An arginine on a helix of the target, flanked by leucines, marked the binding site as a positive charge beside a hydrophobic patch. The target was a predicted transcriptional regulator from the Terrabacteria group, possibly a single domain of it, and the binder was a nanobody. All structures and binding outcomes here were computed, and none came from measurement.

Target sequence: MAAHDKNEPVYMIGVVAELTNMHAQTIRLYERLGLIKPVRRNKNRLYSQADVERLLQIRRLTQDMGVNLAGVEVILDLLNRLEQVTAERDALYRRATEFEARVKEFLAKYGGEFP

Starting nanobody: QVQLVESGGGLVQSGDSLRLSCTASGRVFINSLLGWYRQAPGKRRELVADIYTASNTYYADSVKGRFTISRDNTKDTVYLQMNSLKPEDTAVYYCNAFDLNKGEQYWGKGTQVTVSS

This is the structural model for those sequences.
């Protein structure tokens, strides 16, 4: 997909219900609880691919693991924080490897001339 | 098998109050969205109110301020207090439960509410 924007609101609730195998009333409960945030356009609610993925996570936690919705909220928050820490670690690793590369380049240019 | 049994319907005058009750015959209410729907003759079934927790409720615009939904998990019962009834509220009222852990929905058989002018 050229857009790659999983946050673009593109799906009507009927499509979301099919994609997630959820009843519309359950999807609206999750919206009301703030677990997904559809956009209203022309009296219609539109859901994004990110909303669909979030609903599938909720379905796994509730149906496969028996978690209640208070627990789902905590788990989703912790997963988001883990993603942030992982991204920070990856960024630090890239900066370290870039620094290492600059040191190696310096040594290759000047190492033989240093008395 | 889960069964939902409604009670409390009847014939009343405009301005009167009724309280509907719905009791589950099984352990269905632990993690469920509970609701009341209604269907007037020739109309689609519509959501009237639902409740997940005491602080998470929904009401249709036509009933806001007049109807109150509540639940008692110790009795596996959901209630609909209907005040200031109007002839437009005349319908069969159905209890509904969405079990969020099983992904299953259950319906009661309905109770008639008739509001005369």

Residues are numbered sequentially along each chain, not by an antibody scheme. In the starting model, that arginine, Arg32, formed a salt bridge with binder Asp50. Binder Leu33, Tyr52 and Leu100, one from each complementarity-determining region (CDR), gathered around target Leu29, and the latter two also met target Leu69.

## Trial 1: N31T/Y52D

N31T/Y52D was predicted to impair binding severely. In the starting binder, CDR1 Asn31 rested against target Asn68, and CDR2 Tyr52 covered target Leu29 and Leu69. The variant could not be placed reliably. A carboxylate probably suited two leucines poorly, although the edits were not tested separately.

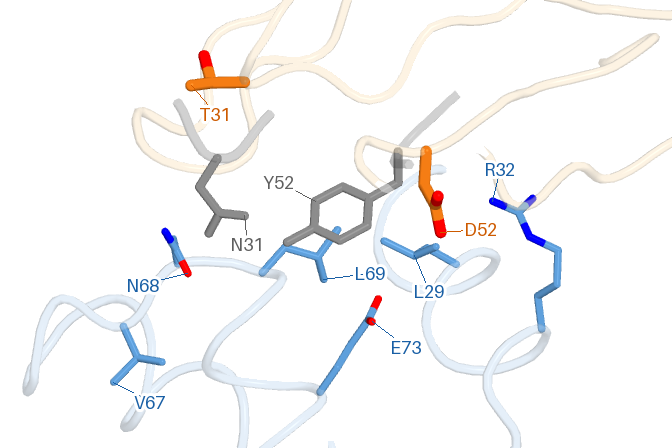
Y52D and N31T near target Leu29, Asn68 and Leu69, with old side chains in gray, new ones in orange and target residues in blue. Dashes in these pictures mark polar contacts in a single prediction; the description keeps to bonds found in a majority of the models.

## Trial 2: F98L

F98L came out ahead in the prediction and became the running best. In CDR3, leucine lay against target His23 and Gln25, as phenylalanine had, while binder Asn31 lost contact with target Asn68. The smaller hydrophobic group may have fitted more easily, but the contacts did not explain the gain.

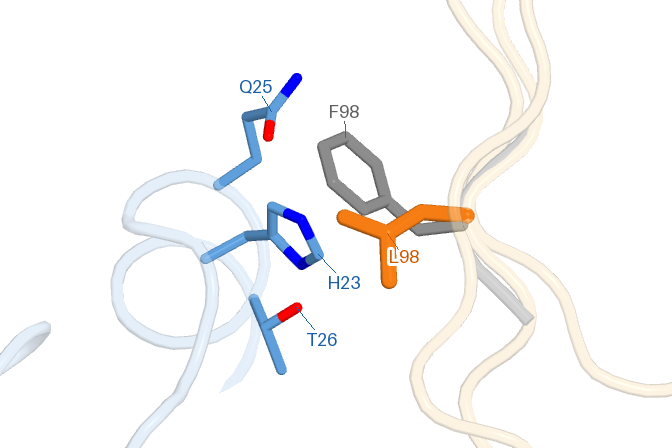
F98L beside target His23, Gln25 and Thr26.

## Trial 3: L33P/L100Y/G103M

The calculation strongly disfavored L33P/L100Y/G103M. Binder Leu33 had contacted target Gln25 and Leu29, binder Leu100 had spanned target Leu29 and Leu69, and binder Gly103 had sat at the margin. No dependable binding orientation emerged. Proline may have distorted CDR1, or the larger side chains may have crowded CDR3.

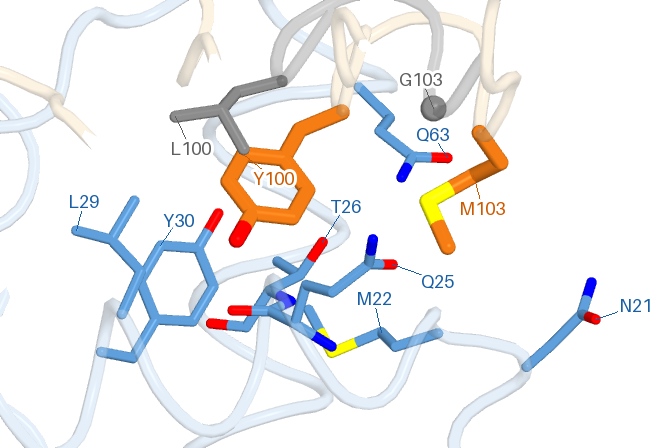
L100Y and G103M, superimposed on the earlier design's pose, near target Thr26, Leu29 and Gln63.

## Trial 4: I30S/N56S/T57A

I30S/N56S/T57A was predicted to improve binding, and all three edits were carried forward. In CDR2, Asn56 had leaned on and hydrogen-bonded to target Arg32, whereas Ser56 bonded to it through its backbone. Binder Ser30 and Ala57 made no consistent contact.

Elsewhere, binder Tyr58 settled against Arg32, Tyr52 gained a hydrogen bond to the backbone of target Leu69, and Asn31 returned to target Asn68, although Leu100 left target Leu29. Shorter side chains may have let CDR2 seat better, but no single edit could be credited.

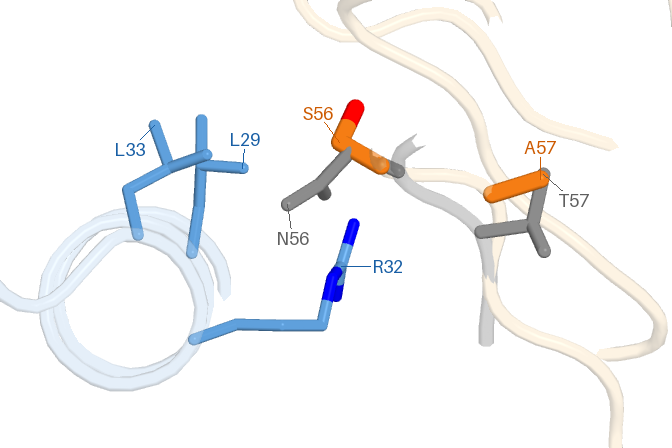
N56S and T57A near target Leu29, Arg32 and Leu33.

## Trial 5: L100P

The predicted effect of L100P was strongly negative. Binder Leu100 had touched target Leu69 and hydrogen-bonded through its backbone to target Thr62. Proline contacted target Leu29 instead, and neighboring binder Asn101 lost its own bond to the Thr62 backbone. Proline lacks an amide hydrogen and restricts the backbone, so it probably disrupted this stretch of CDR3.

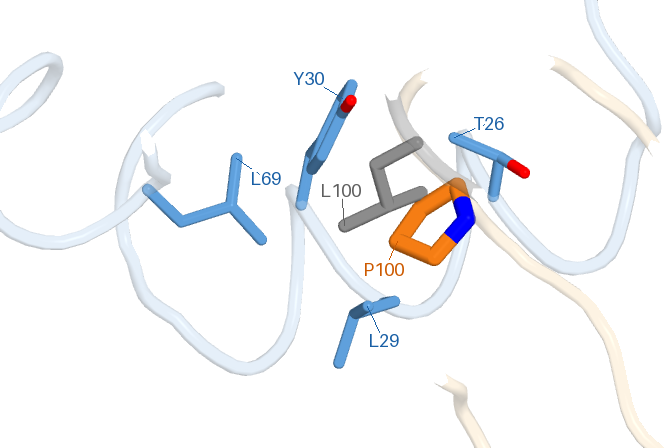
L100P among target Thr26, Leu29, Tyr30 and Leu69.

## Trial 6: S56W/L98Q/K102T

S56W/L98Q/K102T fell far behind the running best in the prediction. Binder Ser56 had bonded to target Arg32, Leu98 had covered target His23 and Gln25, and Lys102 had only grazed target Gln63. The new complex was too uncertain to interpret. Tryptophan's bulk and the loss of a hydrophobic side chain at 98 were both plausible causes.

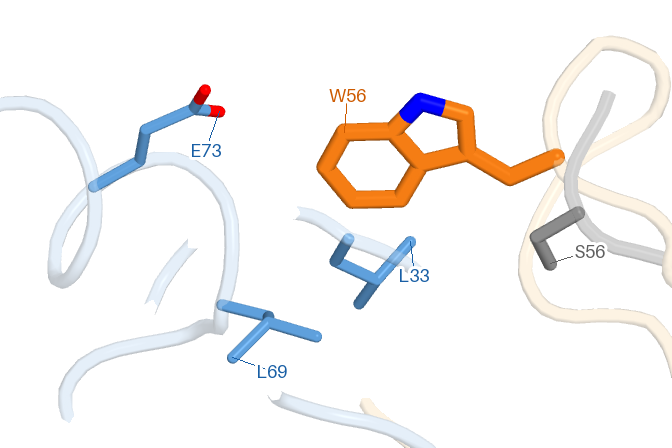
S56W with target Leu33, Leu69 and Glu73.

## Trial 7: N31L/Y58H/Q105K

N31L/Y58H/Q105K was predicted to be highly damaging. Binder Leu31 scarcely reached target Asn68, the asparagine's former partner. Binder His58 still lay against target Arg32, and Lys105 kept a hydrogen bond to target Gln25 while adding contact with target His23. The cost may have been indirect, since binder Tyr52 and Leu100 lost their hydrogen bonds to target Leu69 and Thr62, respectively.

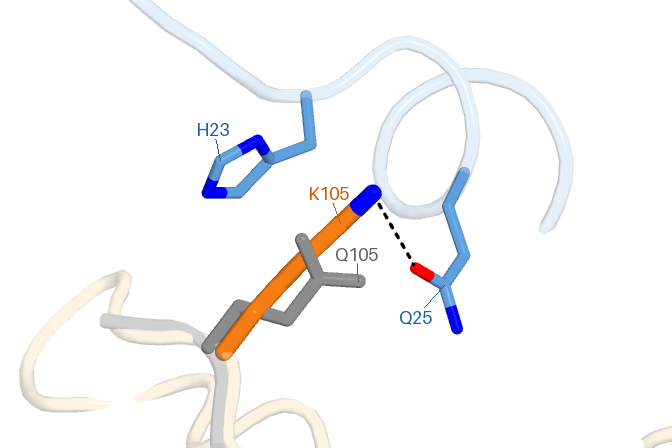
Q105K beside target His23 and Gln25.

## Trial 8: S56M

S56M was disfavored by the calculation. Methionine exchanged serine's backbone hydrogen bond to target Arg32 for a hydrophobic contact with target Leu33. Other contacts loosened, including that between binder Tyr52 and target Leu29. The longer side chain may have nudged the binder out of position, costing more than the new contact repaid.

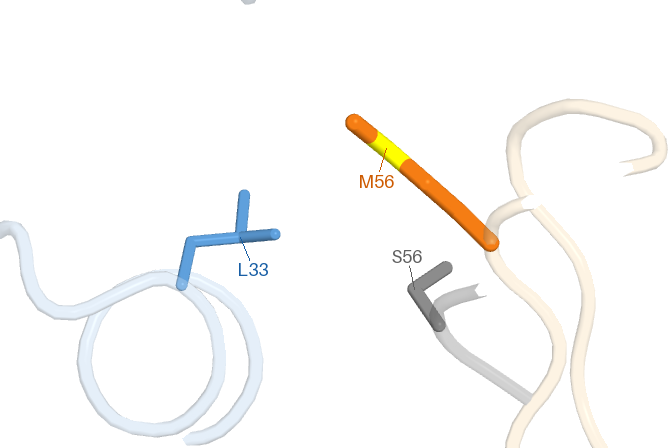
S56M next to target Leu33.

## Trial 9: N101F

N101F was predicted to impair binding. In CDR3, Asn101 had hydrogen-bonded to the backbone of target Thr62 and Val67 while resting on target Gly66. Phenylalanine touched all three, plus target Asn68, but made neither bond, and binder Tyr52 and Leu100 lost their hydrogen bonds too. This exposed backbone apparently suited a polar partner better than a broad nonpolar one.

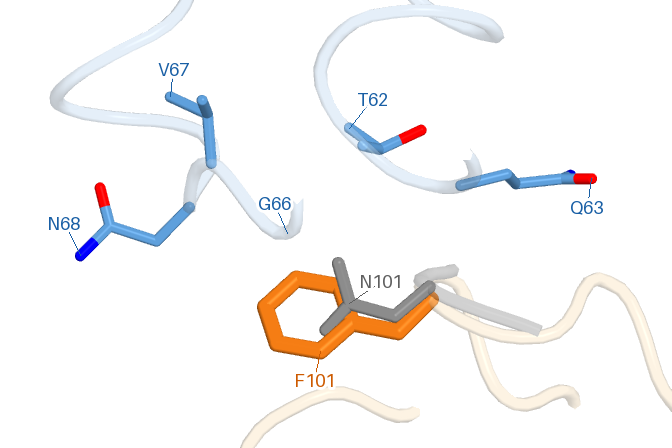
N101F with target Thr62, Gly66, Val67 and Asn68.

## Trial 10: N96I/G103I/Q105Y

For N96I/G103I/Q105Y, all in CDR3, the predicted effect was large and negative. Binder Asn96 and Gln105 had both hydrogen-bonded to target Gln25, and neither replacement did. Tyr105 met target His23 instead, and Ile103 stayed peripheral. Binder Tyr37, Leu47 and Asp50 picked up contacts with Gln25, suggesting a rearrangement that failed to compensate.

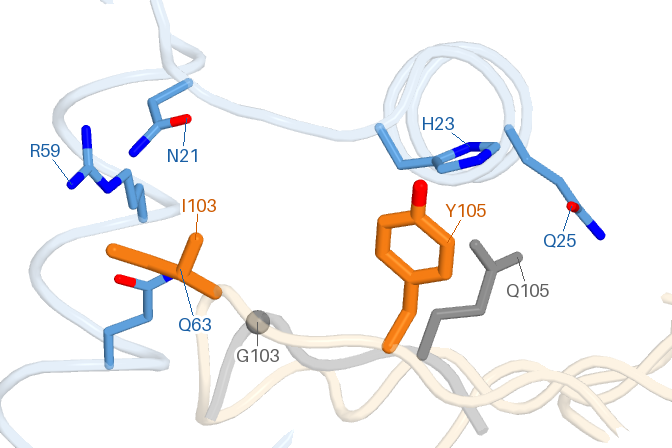
G103I and Q105Y near target His23, Gln25 and Gln63.

## Trial 11: D50T

D50T came out behind in the prediction. The salt bridge from CDR2 to target Arg32 became a hydrogen bond from a neutral hydroxyl. Binder Ser56 also lost its bond to Arg32, and Asn96 and Gln105 lost theirs to target Gln25. This single edit suggested that the arginine preferred a charged partner to a merely polar one.

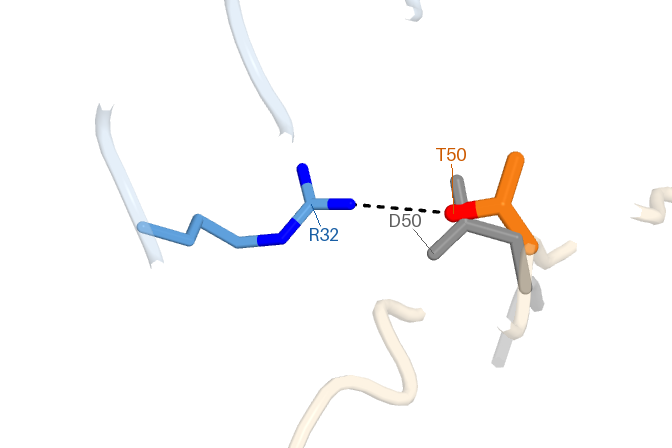
D50T facing target Arg32.

## Trial 12: D50Y/S56G

D50Y/S56G was heavily disfavored by the calculation. Both original binder residues had engaged target Arg32, and the variant found no reliable position on the target. Loss of the negative charge was a likely contributor, as with D50T, and tyrosine's size or glycine's flexibility may have added to it.

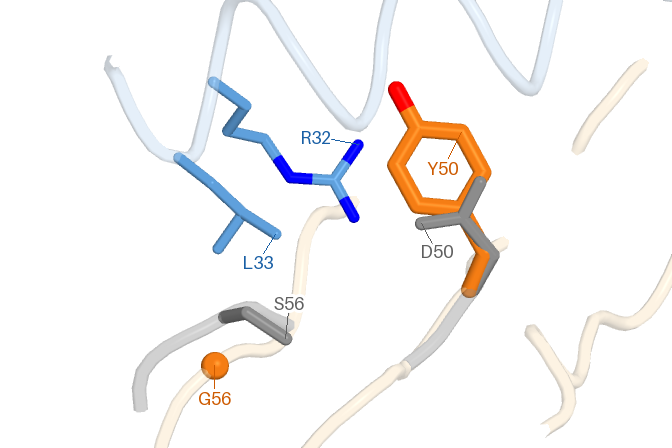
D50Y and S56G, superimposed on the earlier design's pose, near target Arg32 and Leu33.

## Trial 13: Y52I/K102N

The predicted effect of Y52I/K102N was negative. Binder Ile52 retained tyrosine's contacts with target Leu29 and Leu69 but, lacking a hydroxyl, lost the hydrogen bond to the Leu69 backbone, which binder Asn31 engaged instead. Binder position 102 only brushed target Gln63 before and after, making Y52I the likelier, though unproven, cause.

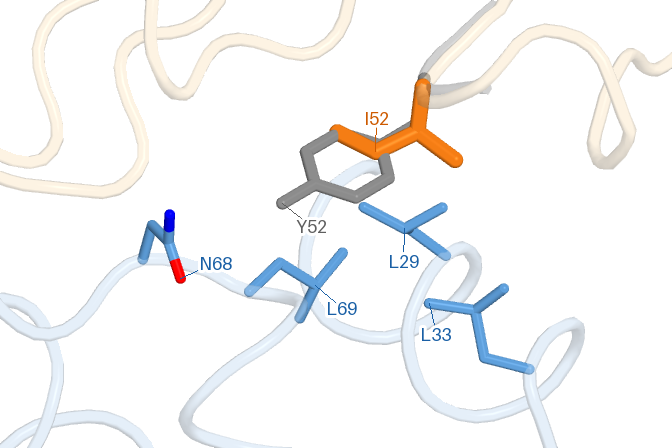
Y52I among target Leu29, Leu33, Asn68 and Leu69.

## Trial 14: N31G/Y58Q/L98G

N31G/Y58Q/L98G was predicted to be damaging. The glycines gave up the contacts of binder Asn31 with target Asn68 and of binder Leu98 with target His23 and Gln25. Binder Gln58 remained against target Arg32. Removing two side chains probably left gaps and loosened the loops.

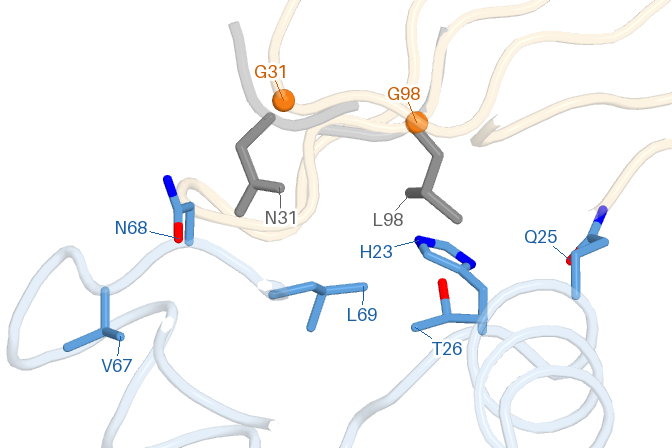
L98G and N31G near target His23, Gln25 and Asn68.

## Trial 15: N101V

The calculation disfavored N101V. Valine touched target Gly66 and Asn68 and formed a backbone-to-backbone hydrogen bond with target Gln63, but asparagine's bonds to target Thr62 and Val67 disappeared, as did those made by binder Tyr52 and Leu100. Two nonpolar replacements of different size had now behaved similarly, pointing to the missing amide.

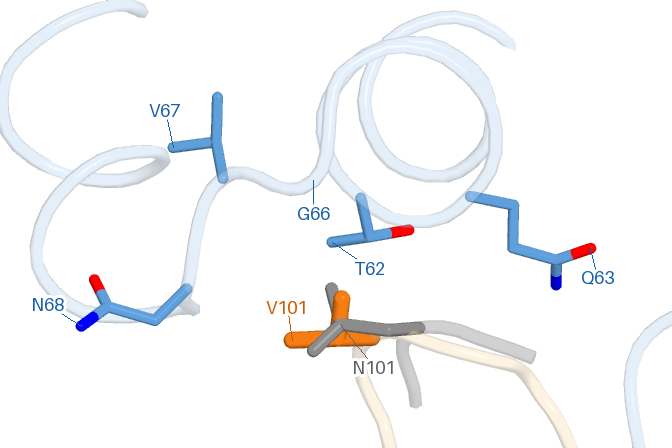
N101V with target Thr62, Gln63, Gly66, Val67 and Asn68.

## Trial 16: T53D/K102R

T53D/K102R was predicted to be advantageous and became the running best. Binder position 53, in CDR2, had no consistent contact before or after, and Arg102 only skimmed target Gln63, as lysine had. Binder Asn31 gained a hydrogen bond to the backbone of target Val67, while Asn96 lost its bond to target Gln25. These contacts offered no clear explanation.

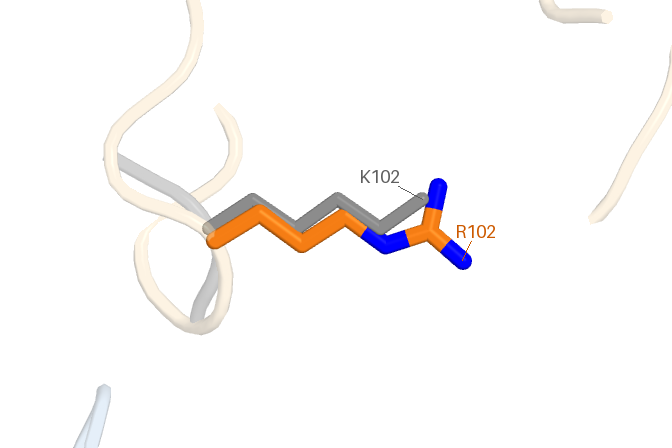
K102R, with no target residue close enough to be drawn.

## The resulting design

The overall best carried I30S/T53D/N56S/T57A/F98L/K102R and came out far ahead of the starting nanobody in the prediction. Its interface was modelled with moderate confidence.

Final nanobody: QVQLVESGGGLVQSGDSLRLSCTASGRVFSNSLLGWYRQAPGKRRELVADIYDASSAYYADSVKGRFTISRDNTKDTVYLQMNSLKPEDTAVYYCNALDLNRGEQYWGKGTQVTVSS

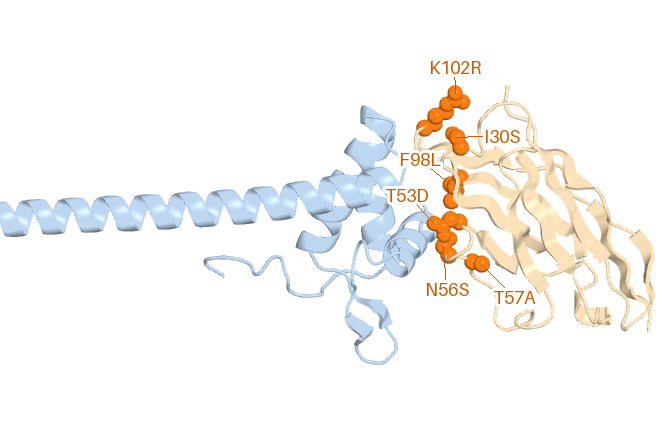
The final complex, with the target in pale blue, the binder in pale orange and side chains that differ from the start as orange spheres.

## What the predictions favored

At target Arg32, the predictions favored a negative charge at binder position 50, supported by Ser56 and Tyr58. Target Leu29 and Leu69 called for hydrophobic cover from binder Leu33, Tyr52 and Leu100, with the tyrosine also supplying a hydrogen bond. Against target His23 and Gln25, leucine was preferred to phenylalanine at binder position 98. Around target Thr62 and Val67, the favored partners were the small polar binder residues Asn101 and Asn31, together with the backbone of Leu100.

Single edits argued against neutral threonine at binder position 50, methionine at 56, proline at 100 and nonpolar side chains at 101. Combined edits cautioned, less directly, against replacing Tyr52 or Asn31, placing glutamine or glycine at 98, or removing both polar partners of target Gln25. Overall, the predictions favored modest changes that preserved the salt bridge, the leucine cover and the hydrogen bonds to the target backbone, and disfavored trading polar bonds for extra nonpolar contact.